Q: The target is 15-hydroxyprostaglandin dehydrogenase [NAD(+)] from Paramuricea clavata.

Target sequence: MLPRIAIYSSTKAGVVHFTRCIAQTSPRDHGVRVNCICPGYVYTNMMTSFLNDTWEGRFKPTPEIADLIPKNDEEAREMYLKTSDISNEVMKLINDESKNGQVLAITKNPDDRTLLENVELK

Starting binder, the first template: MSFSVILIIKWIENGKGPPLLIFDNKEIAKEVLEEIKEKSKDKNYEFTVFDDEDDDDKYGILIKQKN

Folding the sequences together gives this model.
Amino acid sequence: MLPRIAIYSSTKAGVVHFTRCIAQTSPRDHGVRVNCICPGYVYTNMMTSFLNDTWEGRFKPTPEIADLIPKNDEEAREMYLKTSDISNEVMKLINDESKNGQVLAITKNPDDRTLLENVELK
Amino acid sequence: MSFSVILIIKWIENGKGPPLLIFDNKEIAKEVLEEIKEKSKDKNYEFTVFDDEDDDDKYGILIKQKN
């Protein structure tokens, strides 16, 4: 789990950097806004397939992550984003001409599940 | 279609429009694209996809207003 997360995180940094580089000139010189979407965990068919394998014992998570995995489908639906959460935020980016070079990290906040974070990489 | 800097520069030069969106997850991007199409079906949008088979970590969606 953790090594896969580290590899995934470094790839995300590359996408974010690429976005910021081309967004510096794109709206004024070329008329295209460029933004990056970095979703957290989303309730998708691939996620439910993974969860079913875990709940049915075909995959045994390590102890480090076992408490992070929802116990059943109801809990998964409560813990994870919906694809509509992502598409709703994307529609805001499409419709707001002032949004350019944004890195939209969409996650559920434990205290406010609608909280969105804008990650700045230096 | 290959996700490359040259292709993006060429499409940037096509004038003002809705954004180029770059996702860091292909599975999520594909599902979100279908929802965006539904949420914007009253708009006259054209969607162009950048999906490099050799790069599992990037998925680009260019959205343009049709004339």

A: Every structure and outcome here is a computed prediction, with no lab measurement behind it.

Q: Binder Ile12 touches target His30, Lys16 grazes target Gly31, and Phe23 rests on target Ile37 and Val90. How does I12T/K16R/F23Y affect the predicted favourability of binding?

A: It goes down, so the template stays. The binder docks differently, with Tyr23 against target Tyr41. The added hydroxyl may suit the original greasy site poorly.

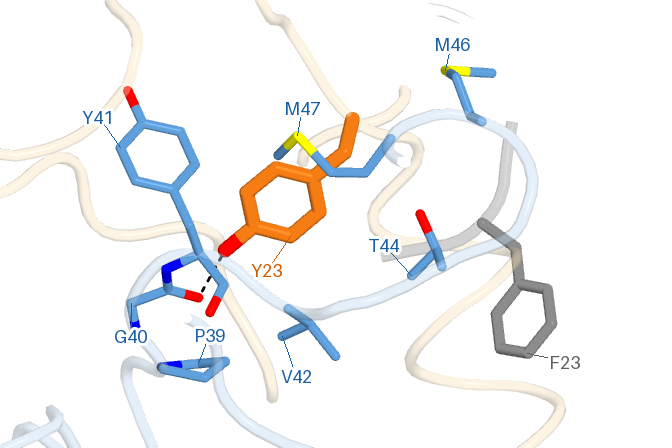
F23Y near target Tyr41, with the old binder overlaid on the new pose (old side chain gray, new orange, target blue). These views use one predicted model apiece and draw its polar contacts as dashes; the description keeps to bonds found in a majority of the models.

Q: Binder Gly15 and Pro18 skim the target, helix residue Ile36 covers target Val90 and Met91, and Tyr45 meets target Ile94. Evaluate G15Q/P18M/I36T/Y45M: predicted better, worse or equivalent?

A: Worse. Thr36 hardly reaches its patch, probably being too small and polar. The binder shifts, losing backbone hydrogen bonds to target Gly31 and Arg33.

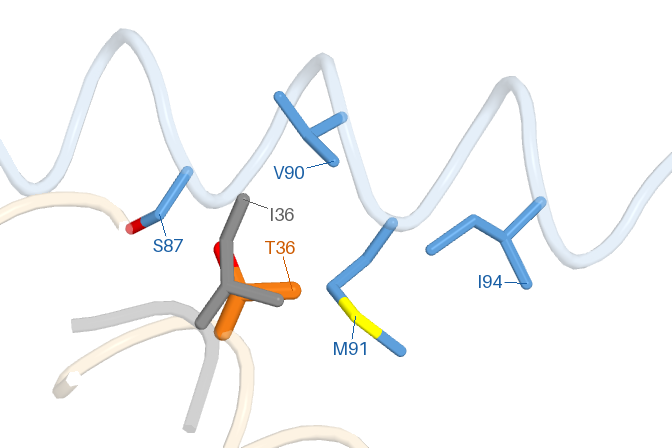
I36T beside target Val90 and Met91.

Q: Besides Ile36, the next mutant changes binder Glu13 (on target His30), Val32 (on target Ile86 and Ser87) and Asp57 (hydrogen-bonded to target Thr11). Is E13R/V32A/I36K/D57P predicted to bind more strongly or weakly?

A: Much more weakly. Ala32 only brushes target Ser87, Lys36 leaves target Val90, and the other two lose contact. The helix likely needs more hydrophobic coverage.

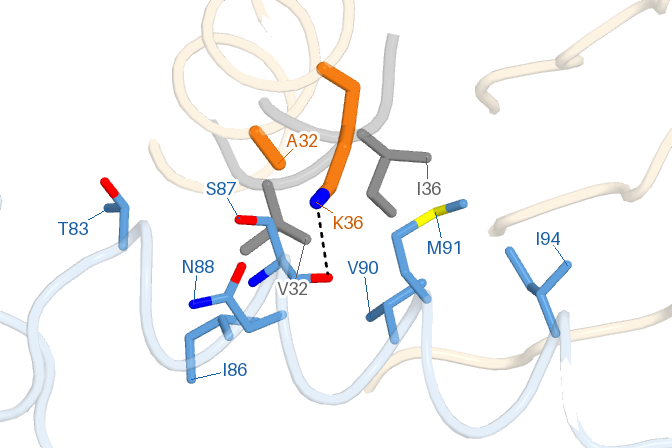
I36K and V32A facing target Ile86, Ser87, Val90 and Met91.

Q: Binder Leu20 pairs its backbone with target Arg33 and Asn35, Asp24 forms a salt bridge with target Lys12, and Glu35 hydrogen-bonds to target Thr83, Ser84 and Ser87. Up, down or flat: what does L20P/D24S/E35K do to predicted binding?

A: Far down. In a different pose, positions 20 and 24 lose contact and Lys35 makes none of those hydrogen bonds. Proline lacks a backbone NH, which plausibly breaks the strand pairing.

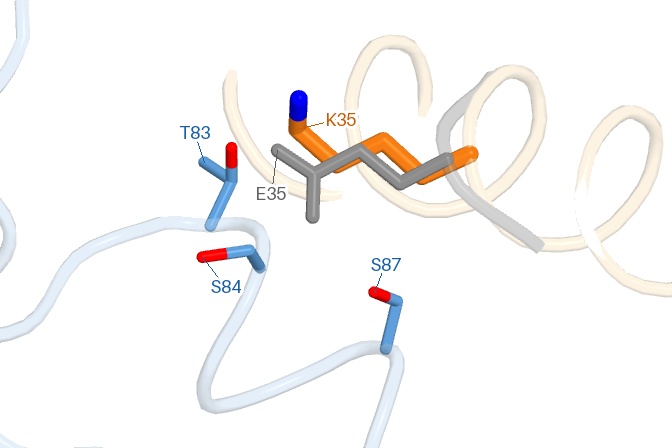
E35K beside target Thr83, Ser84 and Ser87.

Q: Binder Pro19 lies against target Arg33 and Ile94. With Tyr45 and Asp57 also changing, is P19S/Y45M/D57Y a predicted improvement or regression?

A: Neither; it performs on par, and the template stays. Ser19 hydrogen-bonds to target Arg33, Tyr57 rests on target Thr11, and Met45 loses contact. These positions seem tolerant.

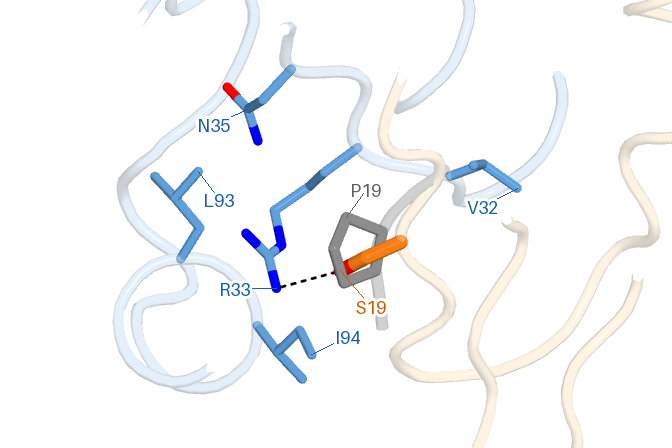
P19S near target Arg33 and Ile94.

Q: Binder Ile22 sits on target Phe18 and Val34, pairing its backbone with target Asn35 and Ile37. With Lys16, Phe23 and Val32 changing too, how does predicted binding respond to K16E/I22W/F23Y/V32I?

A: It goes down. The binder docks elsewhere, with Trp22 out of contact and Tyr23 on target Met46. Tryptophan may be too bulky for the paired strand.

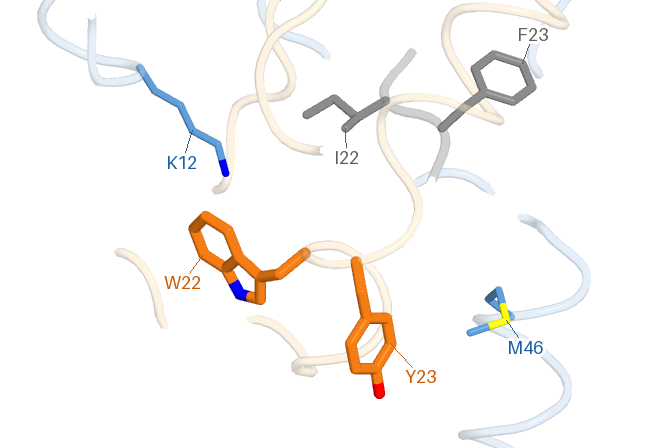
I22W and F23Y with target Lys12 and Met46, the old binder overlaid on the new pose.

Q: Binder Ile8 grazes target Phe18, while Pro19 and Ile22 line the target's strand. Is I8L/P19A/I22P a better, worse or equivalent binder in the prediction?

A: Worse. The pose changes, putting Pro22 on target Met46 and Phe50. Proline probably cannot sustain isoleucine's backbone pairing.

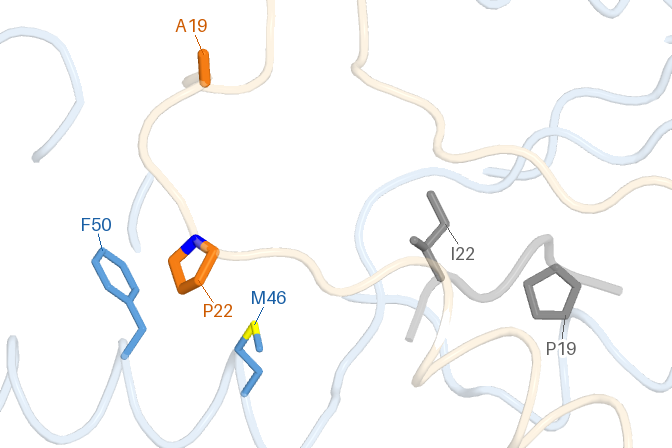
I22P and P19A with target Met46 and Phe50, the old binder overlaid on the new pose.

Q: Binder Leu21 nestles against target Leu93 and Ile94; Glu35 and Ile36 face the same target helix, and Asp57 meets target Thr11. Would L21D/E35Q/I36R/D57N be a stronger or weaker binder, as modelled?

A: Far weaker. No reliable pose emerges, so new contacts are unknown. Two charges placed against a hydrophobic surface are a plausible cause.

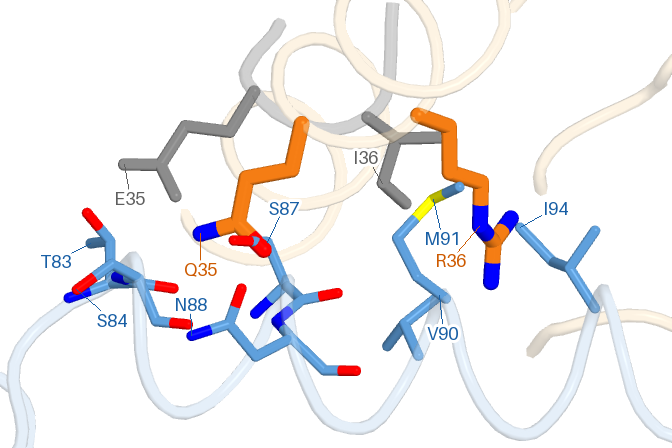
I36R and E35Q near target Ser87, Val90 and Met91, with the mutant overlaid on the template's pose.

Q: Binder Phe3 touches target Phe18, Phe23 covers target Ile37 and Val90, and Glu27 hydrogen-bonds to target Thr44 and Met46. Does F3H/F23Y/E27L send predicted binding up, down or nowhere?

A: Down. Leu27 still touches target Met46, but His3 and Tyr23 lose contact, and backbone bonds to target Ile37 disappear. Tyr23 again accompanies a displaced binder.

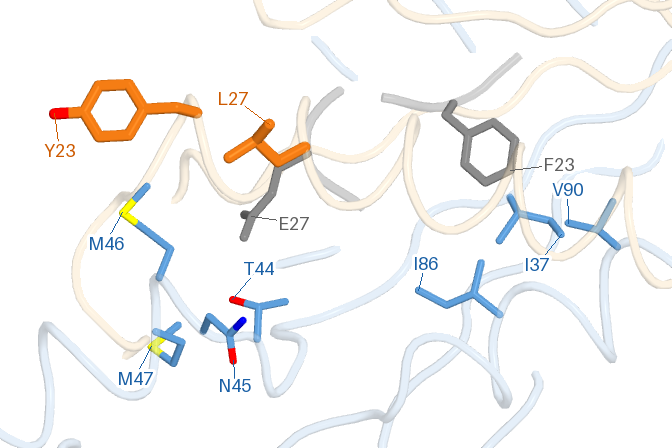
E27L and F23Y with target Ile37, Met46 and Val90.

Q: Binder Ile9 has no lasting contact, Glu13 touches target His30, Pro19 meets target Arg33 and Ile94, and Glu27 bonds to target Thr44 and Met46. Is I9K/E13Q/P19V/E27M a predicted improvement or regression?

A: An improvement, and it becomes the template. Val19 keeps proline's partners, Met27 rests on target Met46, and Lys9 and Gln13 are out of contact. Valine suits strands, but the contacts don't explain the gain.

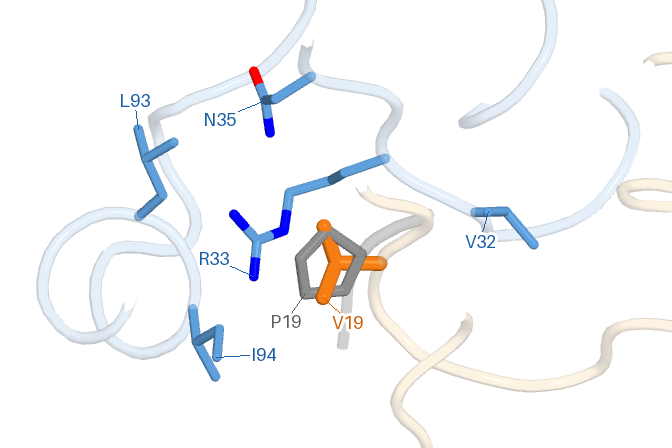
P19V beside target Arg33 and Ile94.

Q: Binder Phe23 and Asp24 meet target Ile37, and Glu31 lies on target Thr44 and Asn45. How does F23Y/D24N/E31R affect the computed favourability of binding?

A: It goes down. The binder slides, taking Tyr23 to target Cys36 and Cys38 and Arg31 to target Thr83. Neutral Asn24 cannot keep the salt bridge to target Lys12, which may contribute.

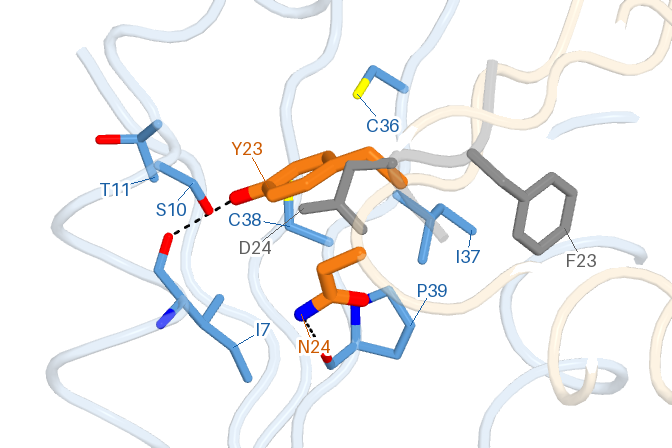
F23Y and D24N near target Cys36, Cys38 and Pro39, the old binder overlaid on the new pose.

Q: Binder Met1 and Phe3 have no stable contact in this template, while Val19 and Tyr45 touch target Ile94. Evaluate M1L/F3Y/V19L/Y45A: predicted better, worse or equivalent?

A: Equivalent, so it is not kept. Leu19 additionally reaches target Asn35 and Leu93, but Ala45 loses contact and Asp24's salt bridge goes. Gains and losses may cancel.

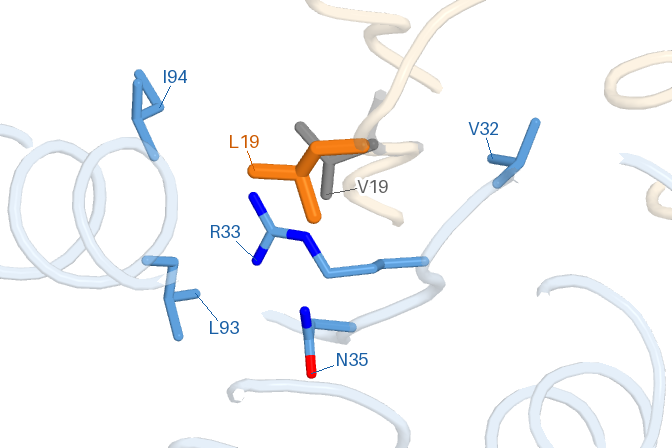
V19L among target Arg33, Asn35, Leu93 and Ile94.

Q: Binder Phe3 is free, Val19 leans on target Arg33 and Ile94, and Leu20 pairs with the target's strand. Would F3V/V19N/L20P be predicted stronger or weaker?

A: Much weaker. The binder docks differently, with Val3 pairing to target Arg33 and Pro20 on target Phe50. Proline again seems incompatible with the original pairing.

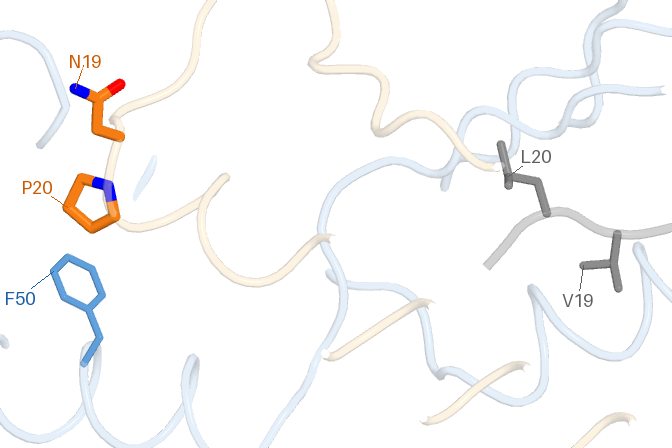
L20P and V19N with target Phe50, the old binder overlaid on the new pose.

Q: Binder Leu21 and Tyr45 touch target Ile94, Glu31 bonds to the backbone of target Asn45, and Asp57 bonds to target Thr11. Up, down or flat for the predicted binding of L21P/E31R/Y45R/D57P?

A: Sharply down. In another pose, Pro21 meets target Phe50, Arg31 target Thr83, and Arg45 target Asn95. Losing the strand's leucine is a likely cause, though it isn't isolated.

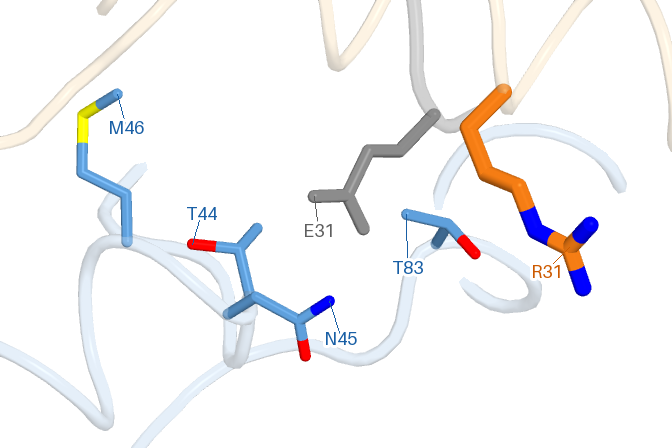
E31R with target Thr44, Asn45 and Thr83.

Q: Binder Ile28 sits on target Pro39 and Val42, Lys58 on target Val15, and Ile63 on target Ile94. Is I28V/K58M/I63V a predicted improvement or regression?

A: An improvement, and the new template. All three keep their partners, Val28 adds target Ile86, and Leu21 gains target Ile37. Smaller side chains may allow closer seating, and methionine may suit target Val15 better than charged lysine.

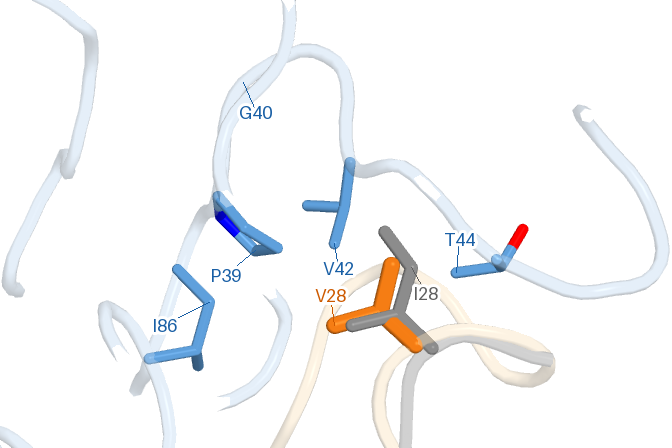
I28V against target Pro39, Val42 and Ile86.

Q: Binder Gly17 and Lys64 have no lasting contact, and Met27 touches target Met46. How does G17N/M27D/K64I affect predicted binding?

A: It is essentially unaffected, so the template stays. Asn17 hydrogen-bonds to target Arg33, Asp27 still meets target Met46, and Ile64 stays clear. Position 27 apparently need not be hydrophobic.

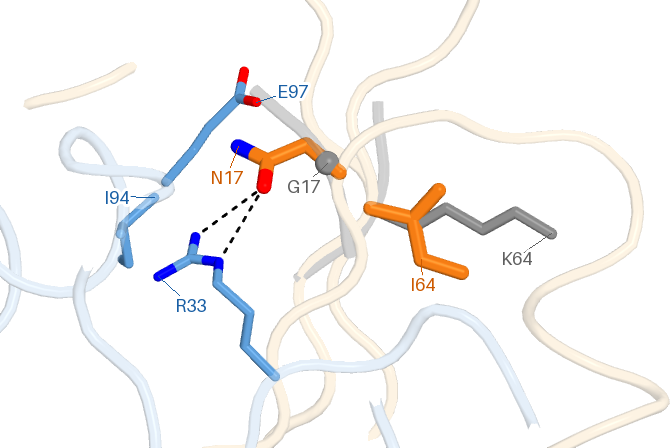
G17N and K64I with target Arg33, Ile94 and Glu97.

Q: Binder Lys16 is free, Phe23 and Val28 cover the hydrophobic surface around target Ile37 and Pro39, and Glu31 meets target Thr44 and Asn45. Is K16H/F23W/V28Q/E31T predicted better, worse or equivalent?

A: Far worse. Trp23 adds target Ile86 and Gln28 bonds to the backbone of target Gly40, but Thr31 loses glutamate's partners and Leu21 leaves target Val90 and Leu93. Crowding and added polarity may both hurt.

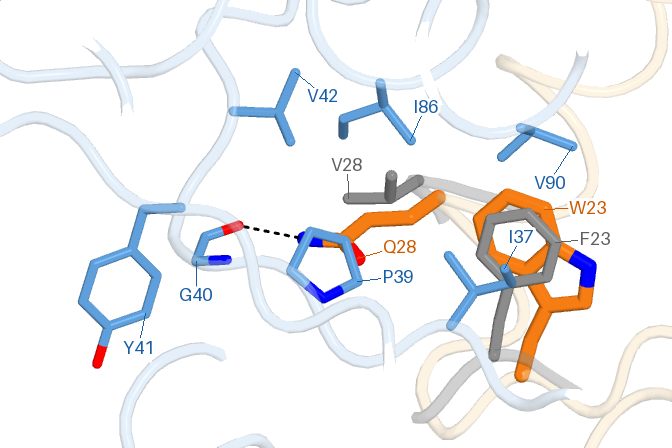
V28Q and F23W among target Ile37, Gly40, Val42 and Ile86.

Q: Binder Lys9 and Asp57 are out of contact in this template, and Ile22 rests on target Phe18 and Val34. Would you expect K9M/I22T/D57H to bind more strongly or weakly?

A: More weakly, in the prediction. His57 touches target Thr11. Thr22 keeps the backbone pairing and bonds to target Thr19, but loses both hydrophobic partners, suggesting that pairing alone is insufficient.

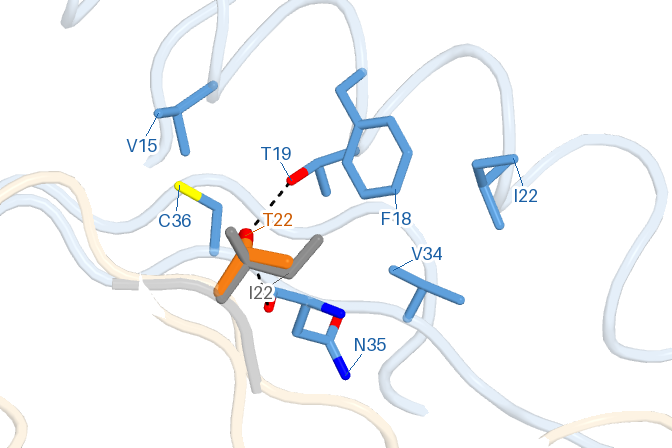
I22T near target Phe18, Thr19 and Val34.

Q: Binder Lys10 is free, Leu21 contacts target Ile37, Val90, Leu93 and Ile94, and Met58 touches target Val15. Up, down or flat for the predicted binding of K10Y/L21Q/M58I?

A: Far down. Ile58 keeps its partner, but the binder shifts, and Gln21 bonds to the backbone of target Asn35 while retaining only Val90 of the four. A polar amide probably fits this pocket poorly.

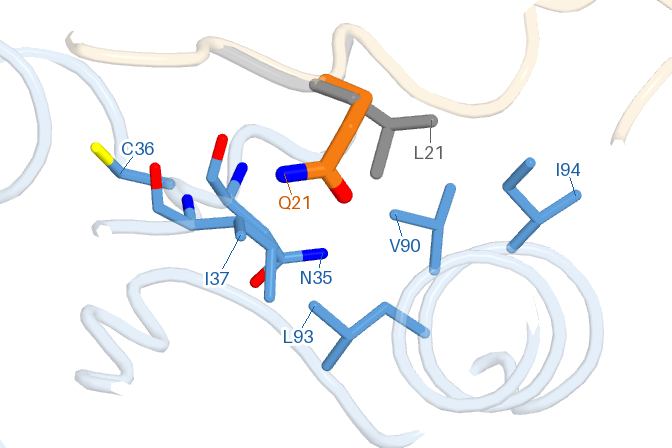
L21Q among target Asn35, Ile37, Val90 and Leu93.

Q: Which design is best overall?

A: The one carrying I9K/E13Q/P19V/E27M and I28V/K58M/I63V. It is predicted to bind far better than the start, with a confidently modelled interface.

Final sequence: MSFSVILIKKWIQNGKGPVLLIFDNKMVAKEVLEEIKEKSKDKNYEFTVFDDEDDDDMYGILVKQKN

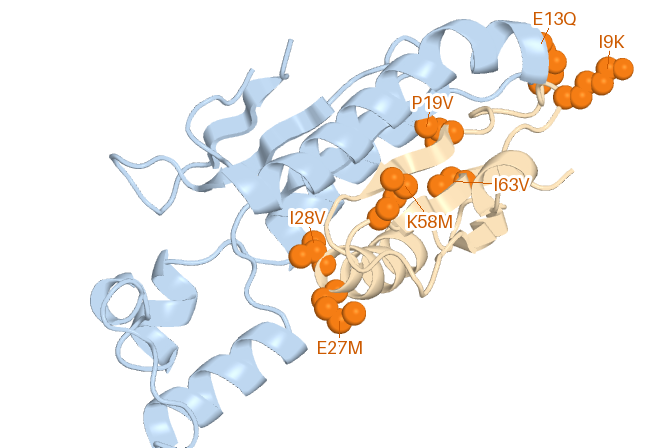
The final complex, with the target pale blue, the binder pale orange and side chains that differ from the start as orange spheres.

Q: What does this target want from a binder?

A: Mutations came in groups, so individual roles are inferred. The predictions favor a binder strand paired with target Arg33 through Ile37, with hydrophobic side chains on both faces: Leu21 and Phe23 toward target Ile37 and Val90, and Leu20 and Ile22 toward target Val34. Binder Asp24 complements target Lys12.

Alongside, they favor a helix with compact hydrophobic residues at 28, 32 and 36, covering target Pro39, Ile86, Val90 and Met91, and with Glu31 and Glu35 hydrogen-bonding to target Asn45, Thr83 and Ser87. Binder positions 19, 27, 45 and 57 appear more forgiving.

They disfavor proline at binder positions 20 to 22, polar or charged residues at 21, 22, 28 and 36, tryptophan at 22, tyrosine or tryptophan at 23, and positive charges at 31 and 35.